The nanobody covered a broad, largely helical surface of a tetratricopeptide repeat protein from Nostocaceae. Aromatic and aliphatic side chains lined one stretch of it, while polar and charged groups mixed with hydrophobic ones toward the C-terminal end. All structures and effects on binding described here came from computational prediction, and none was measured.

Target sequence: MKNYQAALADYNQGIKLQPDNAQAYFARGVVRFQLKDYQAALADLNQAIKLQPDNANGYFFRGVIYQKQGNDNAALSDYNQAIAKDAKLVPAIINIGYIKYENGDVDGAIAQWEKAVQINSSLAEPQMALAVALYAKGEQQKALNMAQAALRLDKTWADVEVLKQNLWGTRLIDEARKLLATPSIQAFIKH

Starting nanobody: DVQLQESGGGLVQAGGSLRLSCAASGSIFEFFSMGWWRQAPGKEREFVARISFFKGATLADSVKGRFTISIDSAENTLALQMNRLKPEDTAVYYCFAVLSNTYWGQGTQVTVSS

Residues are numbered sequentially along each chain, not by an antibody scheme. Each candidate was made from, and compared with, the parent sequence, meaning the best design up to that point. Residues are the nanobody's unless marked as the target's.

## Candidate 1

Ser27→Arg + Glu30→Tyr in CDR1 + Ser100→Leu in CDR3 was expected to reduce affinity sharply. In the parent sequence, Ser27 hydrogen-bonded to target Gln23, Glu30 grazed target Asn57, and Ser100 rested on target Lys88 with a backbone hydrogen bond to target Asn120. The candidate could not be placed reliably. Larger side chains may have crowded the serine sites, but no single change could be blamed.

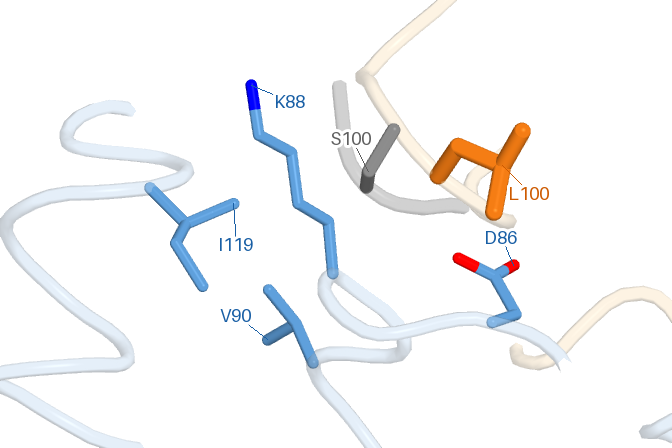
Ser100→Leu, overlaid on the parent's pose near target Lys88, Val90 and Ile119, with the old side chain gray, the new one orange and target residues blue. Dashes in these pictures mark polar contacts in a single prediction; the discussion ignores those that don't recur across predictions.

## Candidate 2

With Phe32→Ile in CDR1 + Phe53→Tyr in CDR2, predicted affinity decreased. Ile32 still lay against target Phe60 and Pro91, and Tyr53 kept the contact with target Val30 and the backbone hydrogen bond to target Gln34. The contacts did not explain the loss, though isoleucine may have covered its site less well than a flat ring.

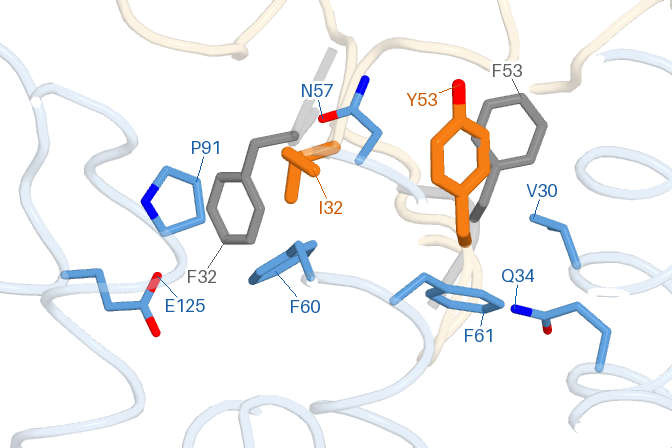
Phe32→Ile and Phe53→Tyr among target Val30, Gln34, Phe60 and Pro91.

## Candidate 3

Phe29→Trp + Ala57→Leu + Leu99→Tyr, one change in each CDR, was predicted to be neutral. Phe29 had covered target Phe26, Ala27 and Val30; tryptophan gave up the first, reached target Val31 and hydrogen-bonded to target Tyr11. Tyr99 gained contact with target Asn57 and Leu89, while position 57 stayed peripheral. Arg50 lost its hold on target Thr156 and Trp157, perhaps offsetting these gains.

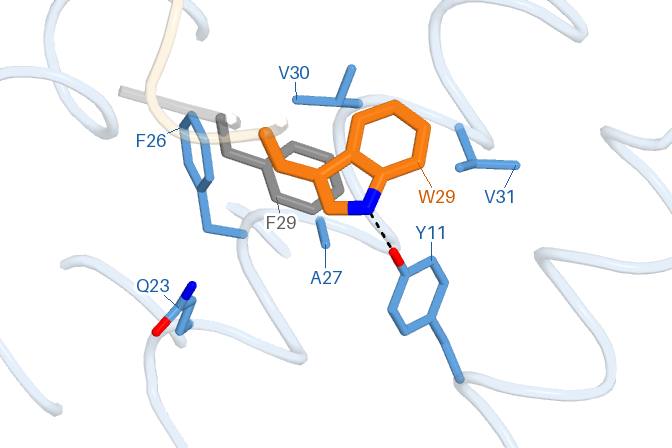
Phe29→Trp beside target Tyr11, Phe26, Ala27, Val30 and Val31.

## Candidate 4

Phe54→Tyr + Lys55→Gly, both in CDR2, left predicted affinity about the same. Tyr54 kept the phenylalanine's contacts with target Phe33, Phe61 and Val64 and added target Phe60. Glycine surrendered the lysine's salt bridge to target Glu125 and hydrogen bond to target Asn166. Either those bonds were worth little, as is common near solvent, or the tyrosine compensated.

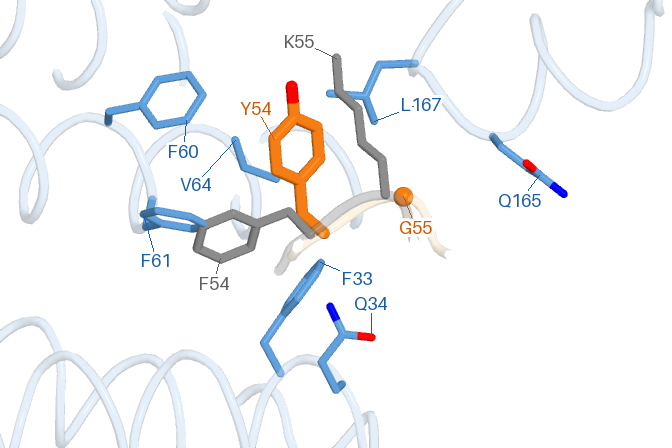
Phe54→Tyr and Lys55→Gly near target Phe33, Phe60, Phe61, Val64 and Gln165.

## Candidate 5

Ala57→Val in CDR2 + Asn101→Arg in CDR3 was predicted to be deleterious. Both positions remained at the fringe, near target Gln165 and Asn120 respectively. Elsewhere, Arg50 lost contact with target Thr156 and Trp157, and Lys55 lost its hydrogen bond to target Asn166. The harm may have been indirect, although neutral candidates had shown each of these losses separately.

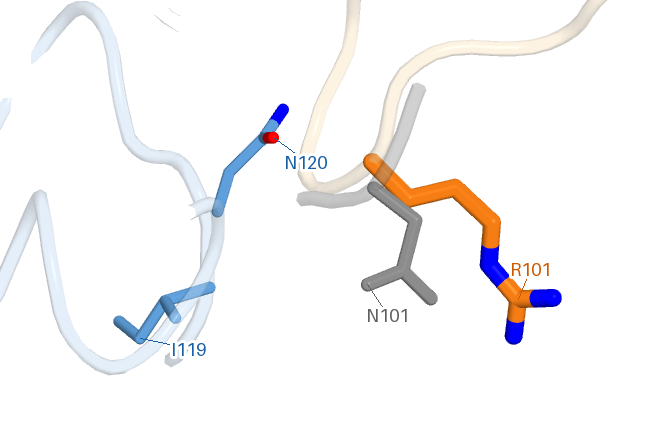
Asn101→Arg next to target Ile119 and Asn120.

## Candidate 6

Predicted affinity fell steeply with Arg50→Gly in CDR2 + Ser100→Gly in CDR3. Arg50 had formed a salt bridge with target Asp154, hydrogen-bonded to target Thr156 and leaned on target Trp157. Glycine could do none of this, and at position 100 it removed the side chain beside target Lys88 and probably loosened the loop. No dependable binding mode emerged.

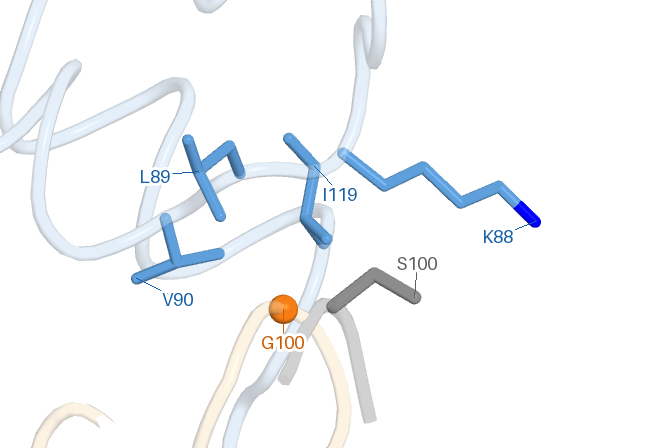
Ser100→Gly near target Lys88, Leu89, Val90 and Ile119.

## Candidate 7

Phe29→Leu + Glu30→Asp in CDR1 + Leu59→Arg in CDR2 was expected to leave affinity essentially unchanged. Leu29 retained only target Ala27 from the ring's contacts, while Asp30 turned a glancing contact with target Asn57 into hydrogen bonds. Arg59, like the leucine, merely brushed target Thr156. The polar gain may have balanced the lost packing.

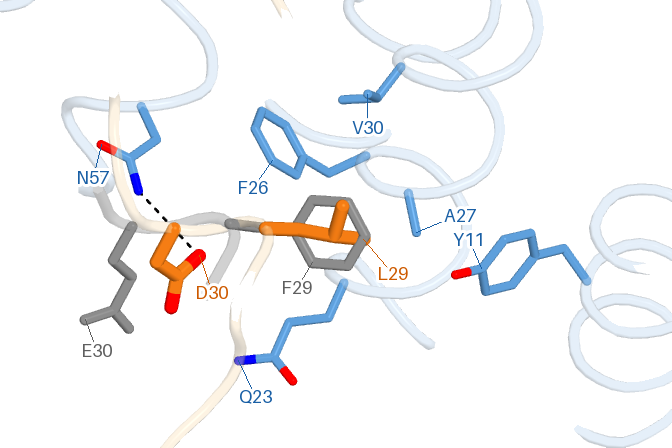
Phe29→Leu and Glu30→Asp near target Phe26, Ala27, Val30 and Asn57.

## Candidate 8

Glu30→Leu in CDR1 + Arg50→Lys + Lys55→Asn in CDR2 was predicted to be strongly deleterious. The complex was too uncertain to assign contacts. Lysine kept the charge at position 50 but lacked the flat guanidinium group that had suited target Asp154, Thr156 and Trp157. That was a plausible cause, though Glu30 and the Lys55 salt bridge disappeared at the same time.

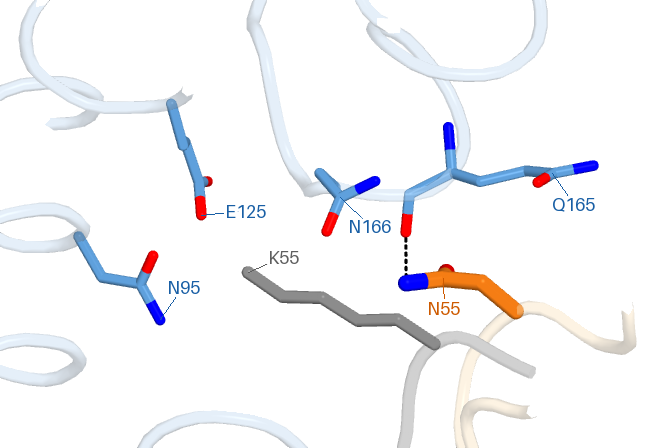
Lys55→Asn near target Asn95, Glu125, Gln165 and Asn166.

## Candidate 9

For Ser27→Thr in CDR1 + Lys55→Thr in CDR2, predicted affinity held steady. Thr27 lost the serine's hydrogen bond to target Gln23. Thr55 settled against target Gln165 and Asn166 without the salt bridge to target Glu125, again suggesting that the lysine's charge was dispensable.

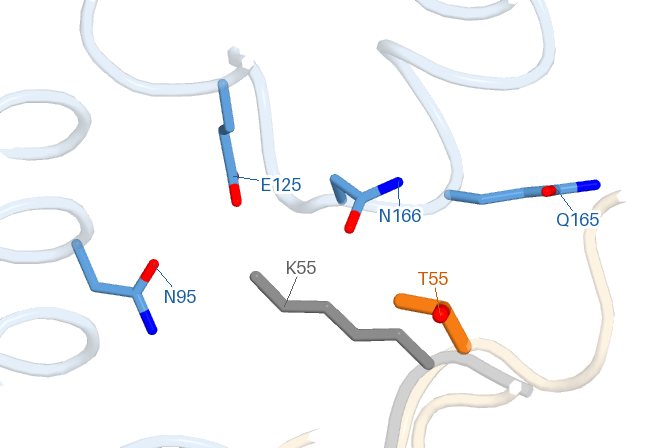
Lys55→Thr beside target Glu125, Gln165 and Asn166.

## Candidate 10

Phe32→Tyr in CDR1 + Phe54→Tyr in CDR2 was expected to enhance affinity, and the candidate became the parent sequence. Tyr32 kept its ring against target Phe60 and Pro91 while adding a hydrogen bond to target Glu125, whose carboxylate is a good acceptor for a phenolic hydroxyl. Tyr54 gained target Phe60 and Leu167 and released target Phe61, which Phe53 picked up. Tyr54 had already appeared in a neutral candidate, making Tyr32 the likelier contributor, but neither was tested alone.

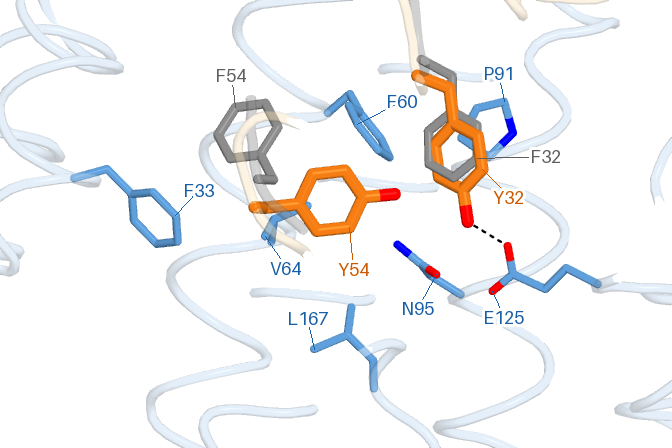
Phe32→Tyr and Phe54→Tyr among target Phe33, Phe60, Pro91, Glu125 and Leu167.

## Candidate 11

Glu30→Leu in CDR1 + Ser52→Asn + Phe53→Ile in CDR2 greatly decreased predicted affinity. Ile53 kept target Val30 and the backbone bond to target Gln34 but no longer reached target Phe61. Leu30 took over target Phe26 from Phe29, and position 52 made no lasting contact before or after. Losing the ring at position 53 may have mattered, though these modest shifts did not fully explain so large a drop.

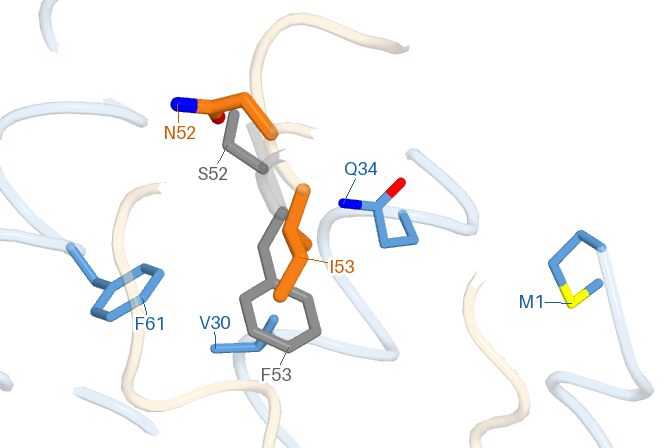
Phe53→Ile and Ser52→Asn near target Val30, Gln34 and Phe61.

## Candidate 12

Phe29→Pro + Glu30→Asn, both in CDR1, was expected to reduce affinity. Proline touched target Ala27 but left target Phe26 and Val30, and Phe53 slipped off target Phe61. Asn30 gained a hydrogen bond to target Gln23. Leucine had made similarly sparse contact in neutral candidate 7, so proline's backbone restriction or the lost charge at position 30 may have been responsible.

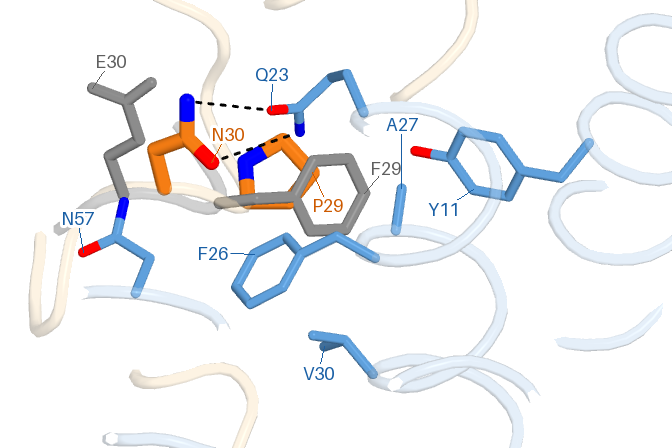
Phe29→Pro and Glu30→Asn near target Gln23, Phe26, Ala27 and Val30.

## Candidate 13

With Phe29→Leu in CDR1 + Tyr54→Gln + Lys55→Ala in CDR2, predicted affinity increased, and all three changes entered the parent sequence. Gln54 left target Phe33 and Phe60 but stayed against target Val64 and Leu167. It hydrogen-bonded to target Asn95 and Asn166, as suits an amide that can both donate and accept, and made a backbone bond to target Lys68. Ala55 dropped the salt bridge and nestled against target Gln165 and Asn166.

Leu29 exchanged target Phe26 for Tyr11 while keeping target Ala27 and Val30. Neighbors covered some of the vacated surface: Phe53 reached target Phe33, and Glu30 lay on target Phe26 and hydrogen-bonded to target Gln23. The changes may therefore have worked as a set.

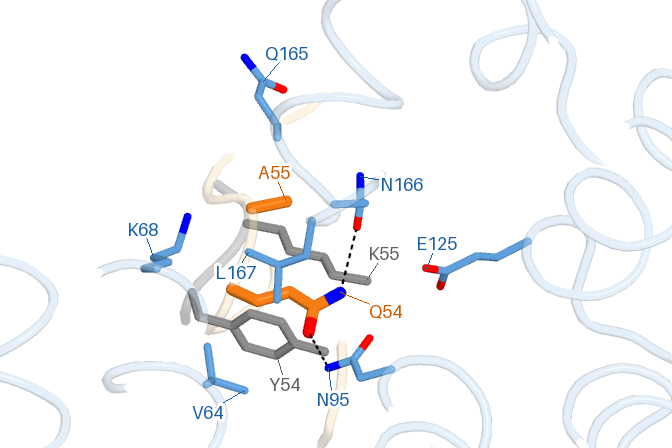
Tyr54→Gln and Lys55→Ala among target Lys68, Asn95, Gln165, Asn166 and Leu167.

## Candidate 14

Leu29→Phe + Glu30→Leu in CDR1 + Gln54→Tyr in CDR2 was predicted to be deleterious. Tyr54 returned to the target's aromatic cluster at the cost of the glutamine's hydrogen bonds, and Phe53 lost target Phe33 and Val64. Phe29 only skimmed the leucine's site, Leu30 lost target Gln23 and Phe26, and Arg50 lost its bond to target Thr156. Added hydrophobic bulk apparently did not replace the polar contacts.

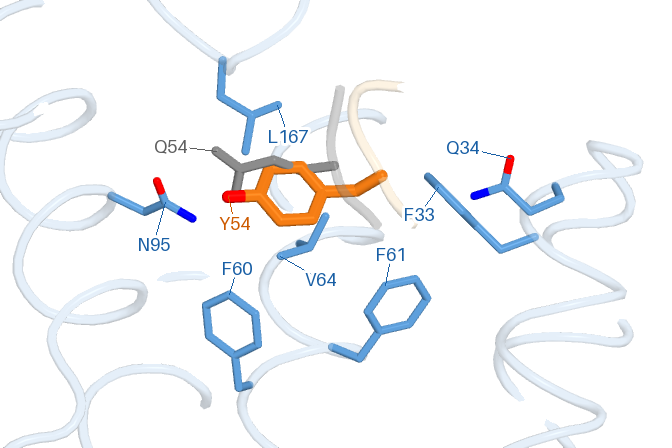
Gln54→Tyr among target Phe33, Phe60, Phe61, Val64 and Asn95.

## Candidate 15

Predicted affinity decreased with Gln54→Asn in CDR2 + Thr102→Ile in CDR3. Asn54 kept target Leu167 and the backbone bond to target Lys68, but lost target Val64, Asn95 and Asn166, probably because it was one methylene shorter. Ile102 traded a hydrogen bond to target Asn120 for packing against target Ser122 and Leu123. Either loss could have contributed.

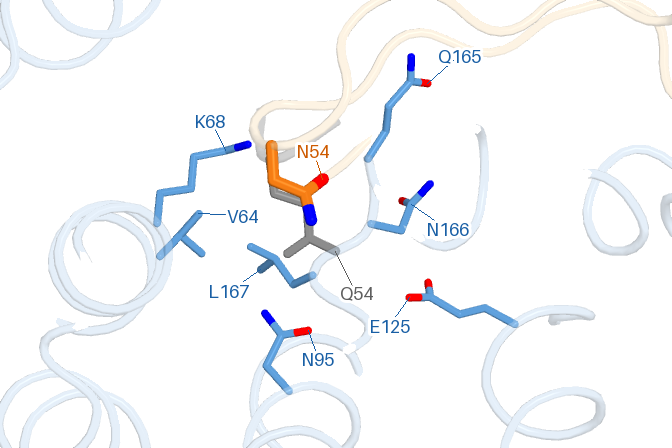
Gln54→Asn near target Val64, Lys68, Asn95, Asn166 and Leu167.

## Candidate 16

Leu29→Phe in CDR1 + Arg50→Leu + Ser52→Asp in CDR2 was expected to reduce affinity severely. The nanobody adopted a different pose, with Leu50 on target Ala27 and Val30, far from the arginine's partner, target Asp154. Phe29 had no stable contact, and Asp52 only grazed target Gln23 and Phe26. The shift suggested that Arg50 had helped set the orientation.

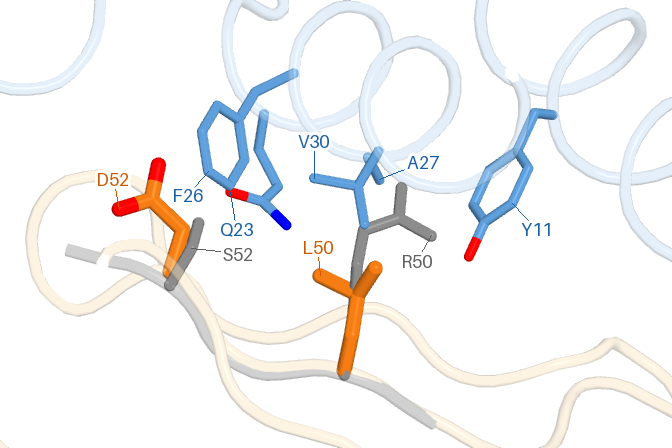
Arg50→Leu and Ser52→Asp near target Gln23, Phe26, Ala27 and Val30, with the old nanobody overlaid on the new pose.

## Candidate 17

Leu29→Tyr in CDR1 + Phe53→Tyr in CDR2 was predicted to be neutral. Tyr29 exchanged target Tyr11 and Val30 for Phe26, which Glu30 released. Tyr53 also reached target Phe26 and kept target Val30, Phe61 and the backbone bond to Gln34, but lost target Phe33, Val64 and Ile65. This tolerance hinted that Ile32 had been the costlier change in candidate 2, although the parent sequence differed.

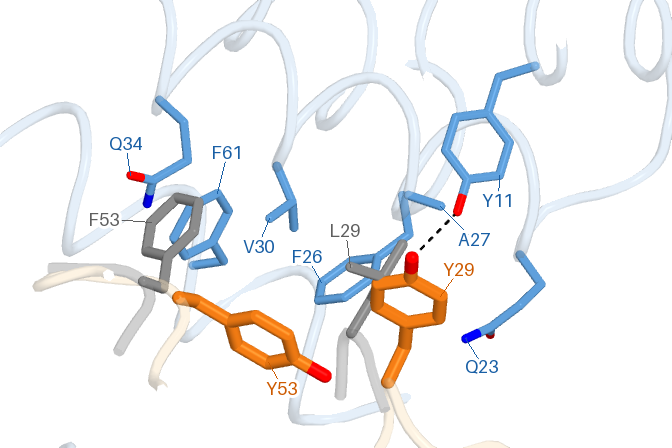
Leu29→Tyr and Phe53→Tyr near target Phe26, Ala27, Val30 and Phe61.

## Candidate 18

Leu29→Gln + Glu30→Asn in CDR1 + Arg50→Leu in CDR2 lowered predicted affinity drastically. No trustworthy pose was found. The candidate put a polar amide where leucine had met target Tyr11, Ala27 and Val30, shortened the residue that had reached target Gln23 and Phe26, and removed the salt bridge to target Asp154. Loss of Arg50 was the feature it shared with several other steep declines.

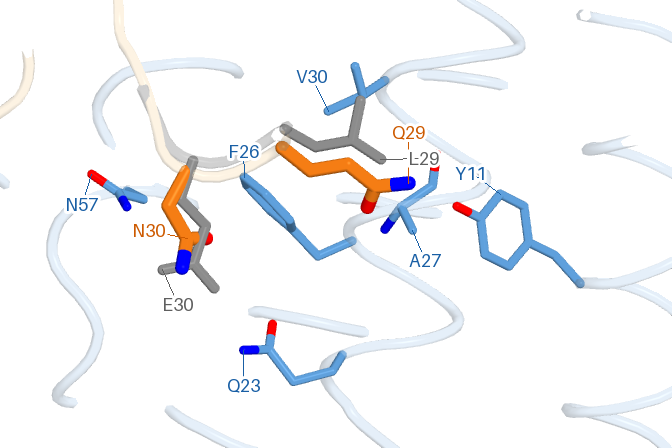
Leu29→Gln and Glu30→Asn, overlaid on the parent's pose near target Tyr11, Gln23, Phe26 and Val30.

## What the predictions favored

Candidate 13 was the best design overall. It differed from the start by Phe29→Leu + Phe32→Tyr + Phe54→Gln + Lys55→Ala, with a confidently modelled interface and much higher predicted affinity.

Final nanobody: DVQLQESGGGLVQAGGSLRLSCAASGSILEFYSMGWWRQAPGKEREFVARISFQAGATLADSVKGRFTISIDSAENTLALQMNRLKPEDTAVYYCFAVLSNTYWGQGTQVTVSS

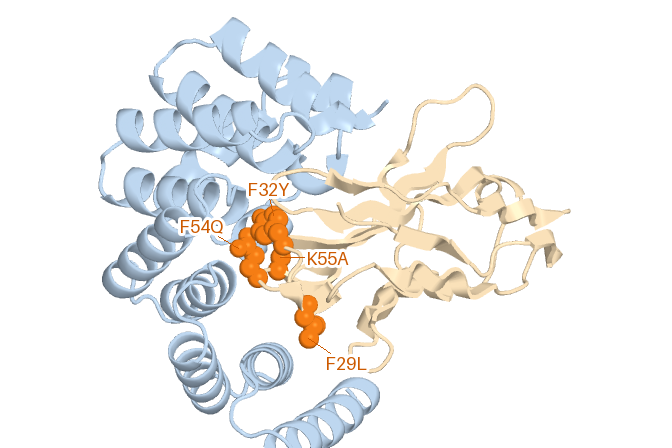
The final complex, with the target pale blue, the nanobody pale orange and the side chains that differ from the start shown as orange spheres.

Because changes always came in groups, the preferences at individual positions remained inferences. The predictions most consistently favored Arg50 facing target Asp154, Thr156 and Trp157, since every candidate that replaced it, even with lysine, fared far worse. Nearby, framework residues Trp37 and Phe47, never varied, covered target Leu153, Asp154 and Thr156.

On the hydrophobic stretch, the predictions favored an aromatic ring at position 53 against target Val30 and Phe61, and leucine or an aromatic residue at position 29. Where that surface met polar groups, they favored side chains able both to pack and to hydrogen-bond: Glu30 at target Phe26 and Gln23, Tyr32 spanning target Phe60, Pro91 and Glu125, and Gln54 reaching past target Val64 to Asn95 and Asn166. A small residue sufficed at position 55. In CDR3, they favored keeping Ser100 beside target Lys88 and Thr102 bonded to target Asn120.

Besides replacing Arg50 or Ser100, the choices to avoid were those seen only in candidates with lower predicted affinity, notably proline or glutamine at 29, leucine, tyrosine or asparagine at 30, isoleucine at 32, 53 or 102, and asparagine at 54.